# A minibinder at the helical surface of ZapA

This site on the cell division protein ZapA, from Euryarchaeota, poses a problem of mixed chemistry. Its largely helical surface sets aromatic rings, leucines and methionines among hydroxyls, amides and acidic groups. A binder has to cover nonpolar surface while compensating any polar group that it takes away from water.

The target sequence, which may be a single domain of the protein, is: MILTEFEKMVYDGLMKCENLEDCKTIVKESINMLNEFKDDENSKPYYLMTLSNLSTMLQMMSHSLSVEQFKEELNKVVEF

The starting design, a minibinder of 77 residues, is: SKKTAAEIRRELVALLEAMIRAHKRMGSPSAEPNIARFEKALRAAKEFNDEPMLKAGAFHEALVEEGRRAGLRRPGQ

This is the structural model for those sequences.
């Protein structure tokens, strides 16, 4: 998973979280910001890519037992 | 510093192609909708003229700035 600059900011916030609920909040708020541009034709390439990455992060959280497990799994797939 | 339309296109195409490869390697049924979205985004990025491509880059910069300014994605902050 290669991250855009915006997603790197999201990643940095996730690494500071102490629990999965805080992680979910960060990702959901990031999706809310992204949704402000969902009808913008020019944003489409970034919008579709970023939405998919953020949605994948939510899915990984749902499969994780702890924030520590989530961070470990995310770091296995993220490429800087 | 401002990126050119060519630079923005090159970076976006590279990211989308890498994401498509990664999701195809996963083989999960849940990856198929994401692959379709990435391929649609990739087609758009290749077809954009310079002006739409510059606007796509400006969208990303605005999103980054909004995230930085708000700090709102940090619960309890």
């Amino acid at each position: 998973m290669i991250l855009t600059e915006f997603e790197k900011m999201v990643y940095d916030g996730l690494m500071k979280c102490e629990n999965l609920e805080d992680c979910k909040t960060i990702v959901k708020e990031s999706i809310n910001m992204l949704n402000e541009f969902k009808d913008d034709e020019n944003s489409k390439p970034y919008y579709l890519m970023t939405l998919s990455n953020l949605s994948t992060m939510l899915q990984m959280m749902s499969h994780s037992l702890s924030v520590e497990q989530f961070k470990e799994e995310l770091n296995k797939v993220v490429e800087f | 510093s401002k990126k050119t339309a060519a630079e923005i296109r090159r970076e976006l195409v590279a990211l989308l192609e890498a994401m498509i490869r990664a999701h195809k390697r996963m083989g999960s049924p849940s990856a198929e909708p994401n692959i379709a979205r990435f391929e649609k985004a990739l087609r758009a990025a290749k077809e954009f003229n310079d002006e739409p491509m510059l606007k796509a880059g400006a969208f990303h910069e605005a999103l980054v700035e909004e995230g930085r300014r708000a700090g709102l994605r940090r619960p309890g902050q």

Nothing here is measured: every structure and every effect on binding is a prediction. Each trial mutates the best design so far, called the incumbent, and is compared with it. Mutations always refer to the binder.

## The aromatic patch under helix 3

Trial 1 combines A45L in helix 2 with F59S in helix 3, and predicted binding afterwards is far weaker. In the starting design, binder A45 rests against target P45, while binder F59 lies among target F37, S43 and Y46. The variant cannot be placed reliably on the target, so its contacts are unknown. Serine probably leaves the aromatic patch uncovered, and leucine may crowd the proline, but either mutation could be responsible. The starting design remains the incumbent.

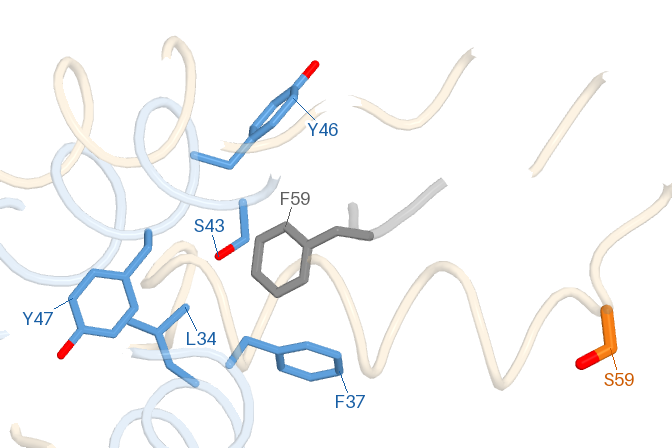
F59S, laid onto the earlier design's pose near target F37, S43 and Y46, with the old side chain gray, the new one orange and target residues blue. Dashes in these pictures mark polar contacts in a single prediction; a bond that most other predictions lack is treated as absent in the text.

Trial 2 makes H60F in helix 3, which the computational screen predicts to strengthen binding greatly. The histidine lies against target T4, E5 and Y46, and the phenylalanine against T4, F6 and Y46. A ring with no polar nitrogens to satisfy plausibly suits these aromatic neighbours in this design. The interface also shifts elsewhere, so the gain may not be wholly local: binder H23 and N34 gain hydrogen bonds to target T56 and Q59 respectively, and binder A22 takes over from L15 and A18 against target I2. H60F is carried forward.

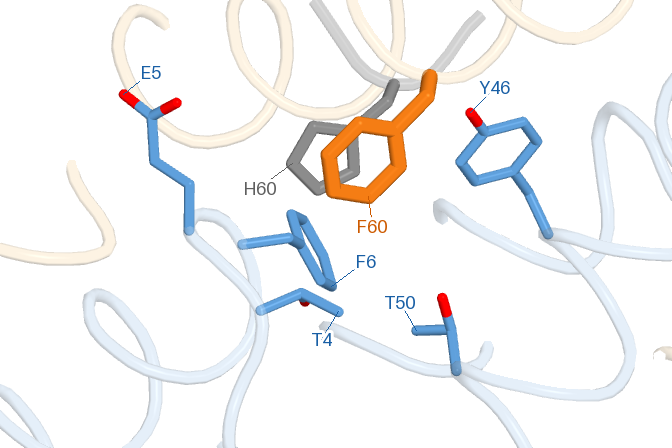
H60F beside target T4, E5, F6 and Y46.

Trial 3 pairs F48H, in the loop after helix 2, with F59E. The predicted verdict on binding: much worsened. Binder F48 covers target N42 and P45 in the incumbent, and binder F59 sits on the aromatic patch, but the variant finds no dependable binding position. Both mutations make a nonpolar side chain polar, and burying a carboxylate between target F37 and Y46 should be especially costly. As in trial 1, position 59 is suspect but does not change alone. The incumbent stands.

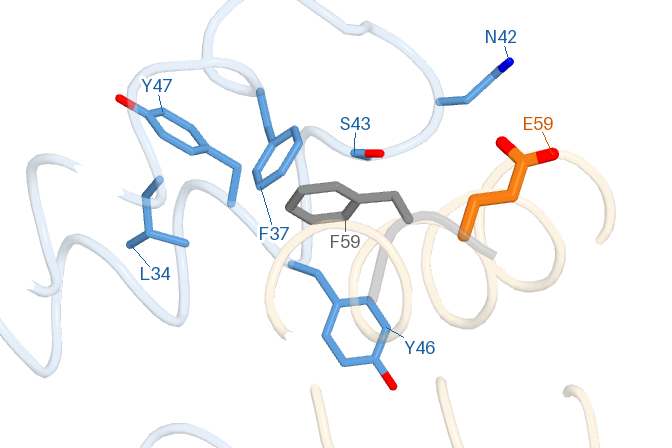
F59E with target F37, S43 and Y46 nearby.

## Helix 2 and the flank of helix 3

Trial 4 makes N34T in helix 2, and the variant shows sharply reduced binding in the model. Binder N34 touches target S52, forms a backbone hydrogen bond with it, and also hydrogen-bonds to target T56 and Q59. With threonine, the model no longer settles on a complex. Threonine is polar too, but it is shorter and branches next to the backbone, so it probably cannot reach the partners that the amide links. The mutation is dropped.

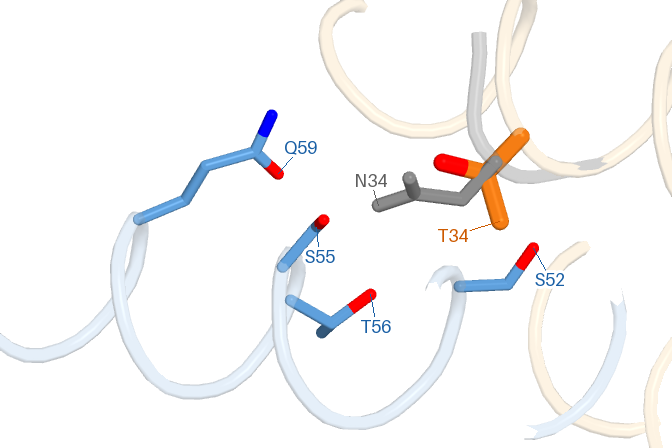
N34T, laid onto the earlier design's pose beside target S52, S55, T56 and Q59.

Trial 5 introduces A41R in helix 2 and L63Q in helix 3, after which computed binding is far weaker. The small binder A41 fits against target P45 and L48, and binder L63 meets target F6 and L34. The variant's placement is too uncertain to give new contacts. Arginine may be too large for the first site, and glutamine too polar for the second, though the pairing cannot separate these effects. Neither is kept.

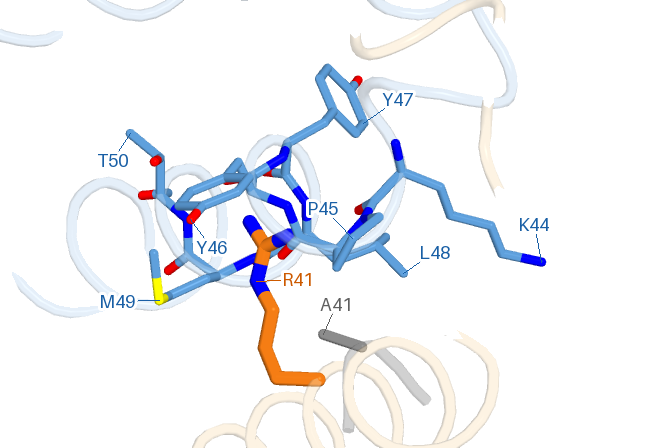
A41R, laid onto the earlier design's pose near target K44, P45 and L48.

Trial 6 makes A31L in helix 2 and E66R in helix 3, which the screen predicts to strengthen binding by a wide margin. Binder A31 has no stable contact, whereas leucine reaches target T56. Binder E66 lies against target M33 with its negative charge close to target E36. Arginine keeps the methionine contact and turns that likely repulsion into a salt bridge. New hydrogen bonds also join binder R37 to target S52 and, through the backbone, binder S30 to target Q59. Added coverage and matched charge may both contribute, and both mutations enter the incumbent.

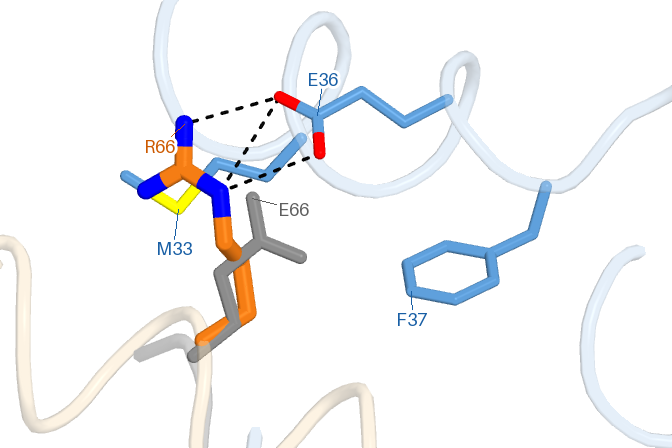
E66R beside target M33, E36 and F37.

## Around the ends of the target chain

Trial 7 makes R25K in helix 1. The computed verdict on binding: essentially steady. Binder R25 forms a salt bridge with target E79, while lysine holds no lasting contact. The bridge apparently adds little, perhaps because E79 lies in a loop where water competes for it. The incumbent keeps R25.

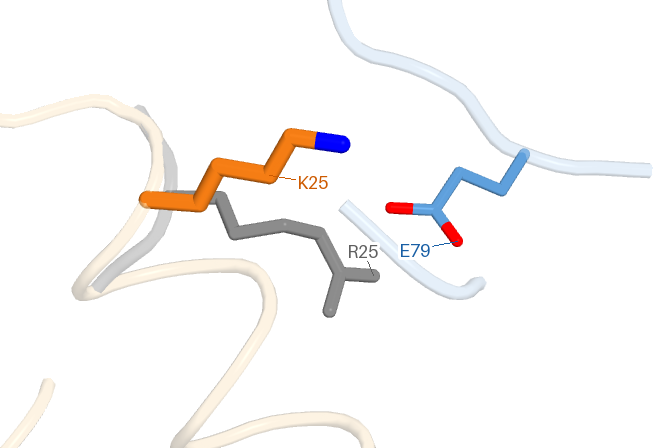
R25K and target E79.

Trial 8 combines K40L in helix 2 with F60M, and the variant shows roughly unchanged binding in the model. Binder K40 leans on target L48, which the leucine only grazes. At binder position 60, methionine keeps target T4 and Y46 but loses E5, while binder V64 gains target M9. A flexible nonpolar chain seems able to stand in for the ring, at least alongside K40L. The incumbent is retained.

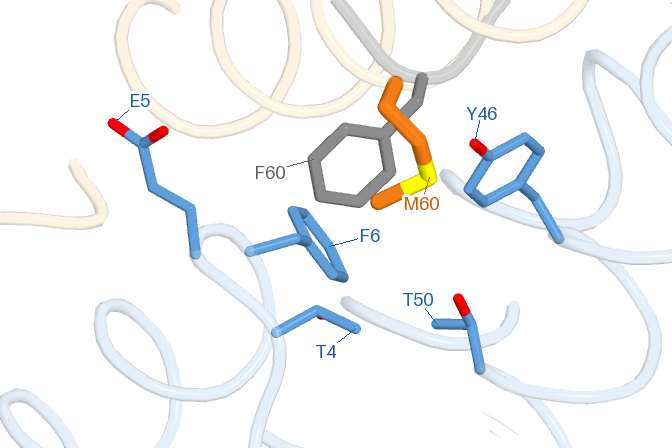
F60M among target T4, E5, F6 and Y46.

Trial 9 makes M19N in helix 1 and P52Q in helix 3, and predicted binding afterwards is stronger. Binder M19 touches target I2 and M49. Asparagine gives up M49 but stays against I2 and hydrogen-bonds to its backbone, which, being in a loop, can offer free polar groups. Binder position 52 only brushes target N42, before and after. Elsewhere, binder L15 and A18 return to target I2 and binder I8 reaches target Y46, while binder A22 leaves the target's N-terminus and binder S30 loses its backbone bond to target Q59. The gain could come from this resettling of helix 1 and cannot be assigned to one mutation. Both are carried forward.

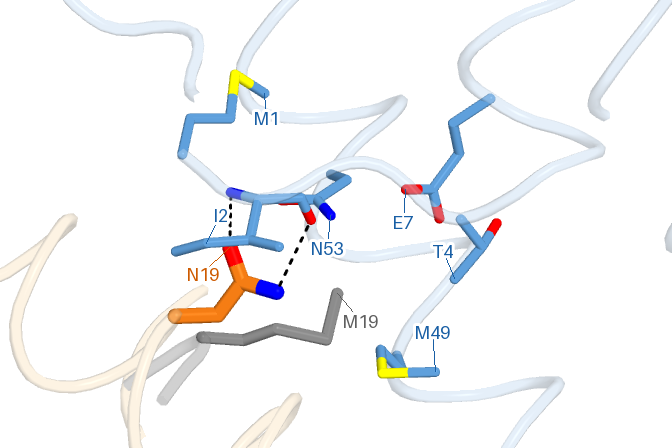
M19N near target M1, I2, M49 and N53.

Trial 10 pairs N19S with K55R in helix 3, and the screen predicts about the same binding. Serine loses the hydrogen bond to target I2 and hardly reaches that residue, while arginine meets target N42 as lysine does. Binder I8 and A18 lose their contacts as well. Unless K55R compensates, the asparagine's hydrogen bond is dispensable, which cautions against crediting it for trial 9. The incumbent stays.

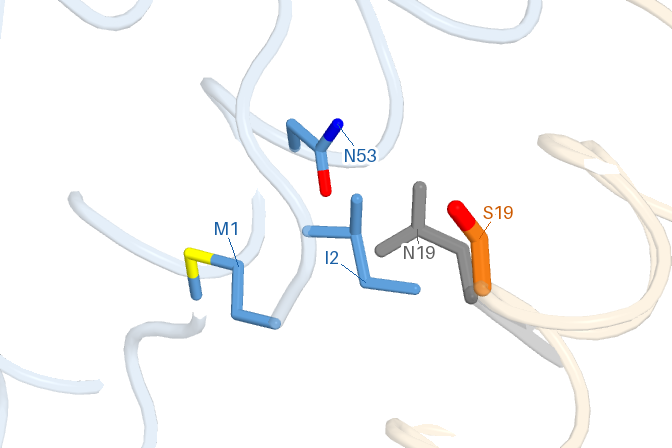
N19S beside target M1, I2 and N53.

## The middle of the site and its borders

Trial 11 makes A18I in helix 1 and F48T in the loop after helix 2. The predicted verdict on binding: worsened. Binder position 18 touches target I2 with either side chain. Binder F48 covers target N42 and P45, but threonine only skims P45. Binder F38 also loses target N53, and binder F60 loses target F6. Removal of the loop's ring is a likely cause and agrees with trial 3, although neither trial isolates it. Both mutations are discarded.

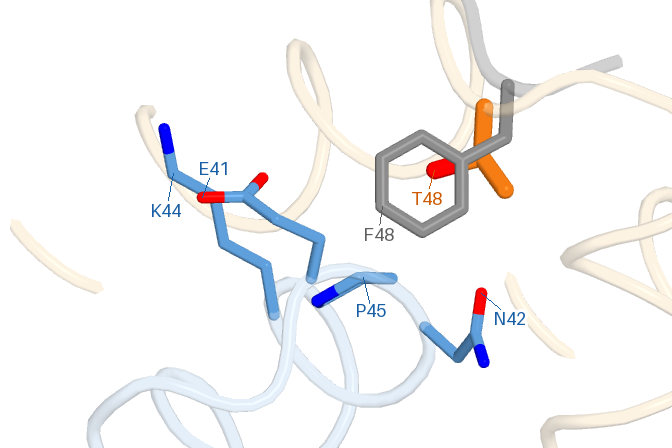
F48T with target E41, N42, K44 and P45.

Trial 12 combines K55R with P75N in the binder's C-terminal loop, and the variant shows practically unchanged predicted binding. Arginine again preserves the contact with target N42. Binder P75 has no regular partner, and asparagine makes only glancing contact with target K16. With so little altered at the interface, a neutral result is reasonable, and neither mutation is adopted.

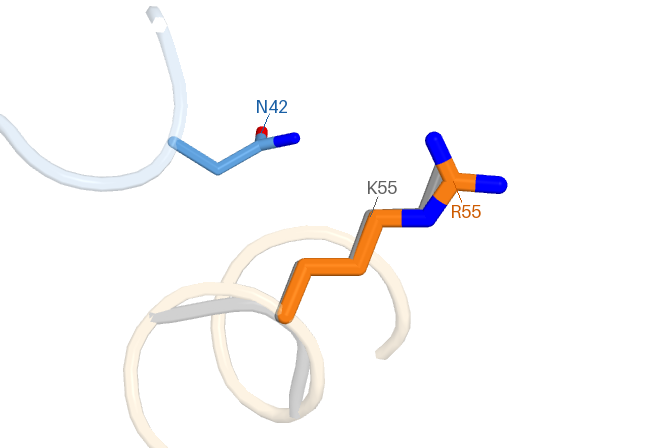
K55R next to target N42.

Trial 13 makes F60H and G67A, both in helix 3, and computed binding afterwards is about the same. Histidine keeps target T4, F6 and Y46 but loses E5. Alanine settles against target F6 and M9, which glycine scarcely reaches, and binder N34 gains a hydrogen bond to target S55. Given trial 2, restoring histidine might be expected to cost a great deal. Alanine's added contact and preference for helices may offset that cost, or position 60 may matter less in this incumbent. The contacts cannot decide between these readings, and the incumbent keeps F60 and G67.

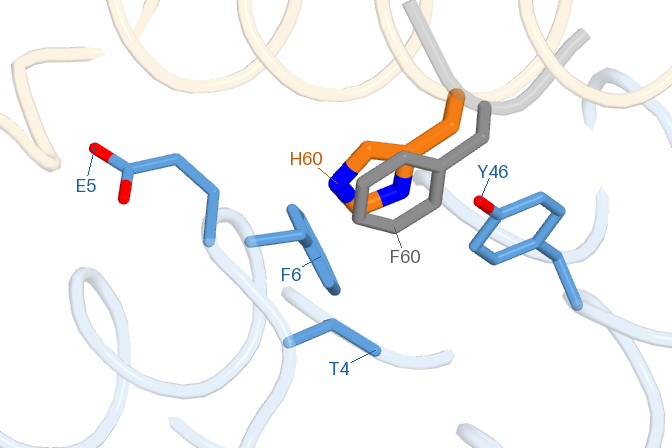
F60H against target T4, E5, F6 and Y46.

Trial 14 pairs R37S in helix 2 with Q52Y in helix 3, which the screen predicts to weaken binding. Binder R37 stretches along target L48, L51 and S52 and hydrogen-bonds to S52, whereas serine only just reaches L48 and S52. Tyrosine makes fuller contact with target N42 than glutamine does, but binder A44 parts from target K44 and P45. Arginine offers a long nonpolar stem as well as a polar tip, and losing both is a plausible cause, though the tyrosine may contribute. The incumbent holds.

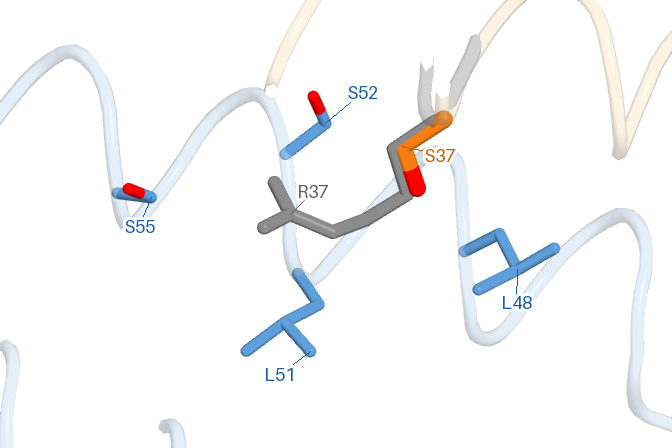
R37S alongside target L48, L51, S52 and S55.

## Helix 3 and the binder's tail

Trial 15 makes R73K in the C-terminal loop. The modelled verdict on binding: steady. Binder R73 rests on target M9, while lysine only brushes target M9 and G13. This contact seems to contribute little, and the incumbent keeps its arginine.

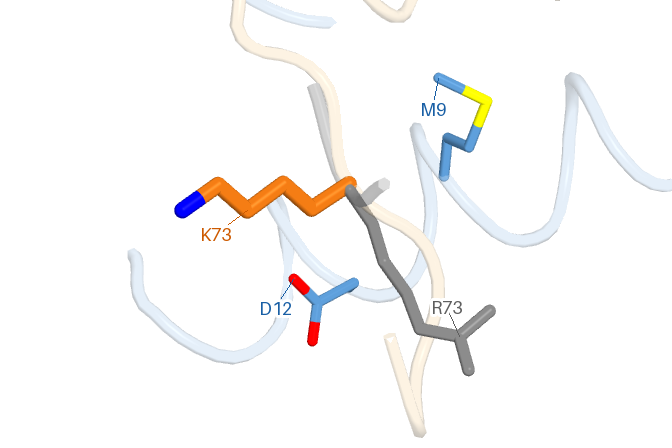
R73K near target M9 and D12.

Trial 16 combines G57N and L63I in helix 3, and the variant shows little change in predicted binding. Binder position 57 remains at the fringe of target Y46. Isoleucine keeps the leucine's contacts with target F6 and F37 and trades target L34 for M33, while binder F60 loses target E5 and F6. Read beside trial 5, this suggests that nonpolar character matters more than exact shape at binder position 63, though both trials include a second mutation. The incumbent is unchanged.

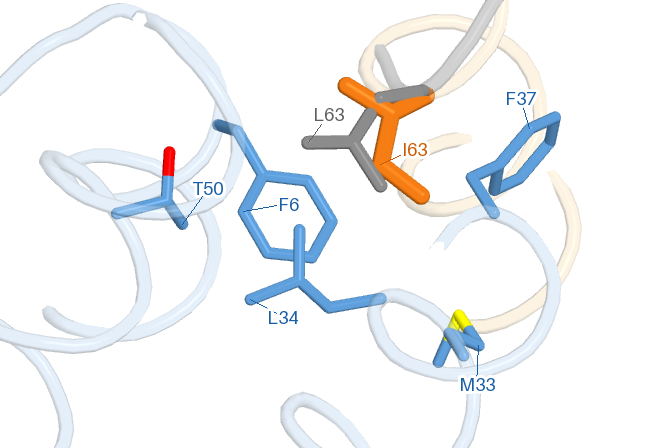
L63I among target F6, M33, L34 and F37.

Trial 17 makes A62L and A70Q in helix 3, and expected binding afterwards is much the same. Binder A62 touches target F37, but the larger leucine finds no lasting partner, and binder L63 loses that ring too. Glutamine meets target M33 just as alanine does. Gains elsewhere, including binder V64 against target M9, may balance the losses. Neither mutation is kept.

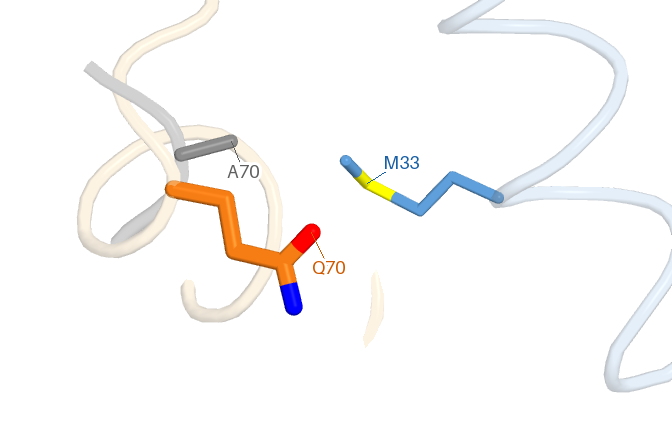
A70Q beside target M33.

## The interface as a whole

The best design overall is the incumbent from trial 9, which carries M19N, A31L, P52Q, H60F and E66R. It is predicted to bind far better than the start, and its interface is modelled with confidence.

Its sequence is: SKKTAAEIRRELVALLEANIRAHKRMGSPSLEPNIARFEKALRAAKEFNDEQMLKAGAFFEALVERGRRAGLRRPGQ

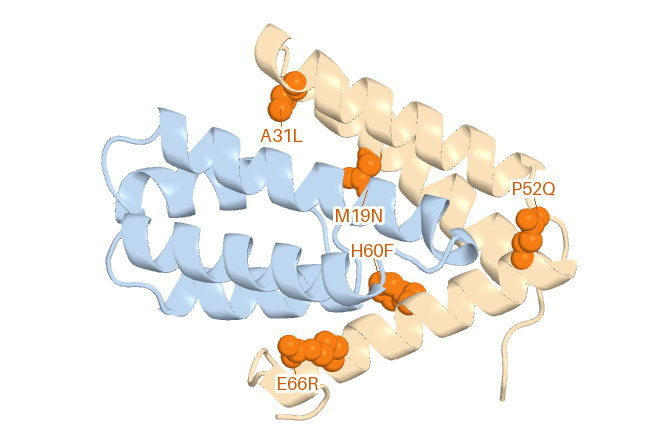
The whole final complex, with the target pale blue, the binder pale orange and the side chains that differ from the start as orange spheres.

The predictions favor nonpolar cover for the target's rings: binder F59 on target F37 and Y46, binder F60 on target F6 and Y46, binder F48 over target P45, and leucine or isoleucine at binder position 63. Phenylalanine is the best-supported choice at position 60, although methionine and histidine each match it in combination with another mutation. Binder L12, L15, L16 and F38 surround target M49, but no trial tests them.

Along helix 2, the predictions favor side chains that reach the target's hydroxyls, with binder N34 at target S52 and T56 and binder R37 lying across target L48 and L51 to bond with S52. Binder L31 against target T56 and binder R66 opposite target E36 are favored as a pair. So are binder N19 and Q52, although serine also appears tolerable at position 19. The binder's arginines at 25 and 73 can become lysines with little predicted effect.

The clearest substitution to avoid is threonine at binder position 34. On the evidence of paired mutations, the predictions also disfavor small or polar replacements at binder positions 48 and 59, a polar residue at 63, a short one at 37, and bulk at 41 and 45, where helix 2 passes close to target P45.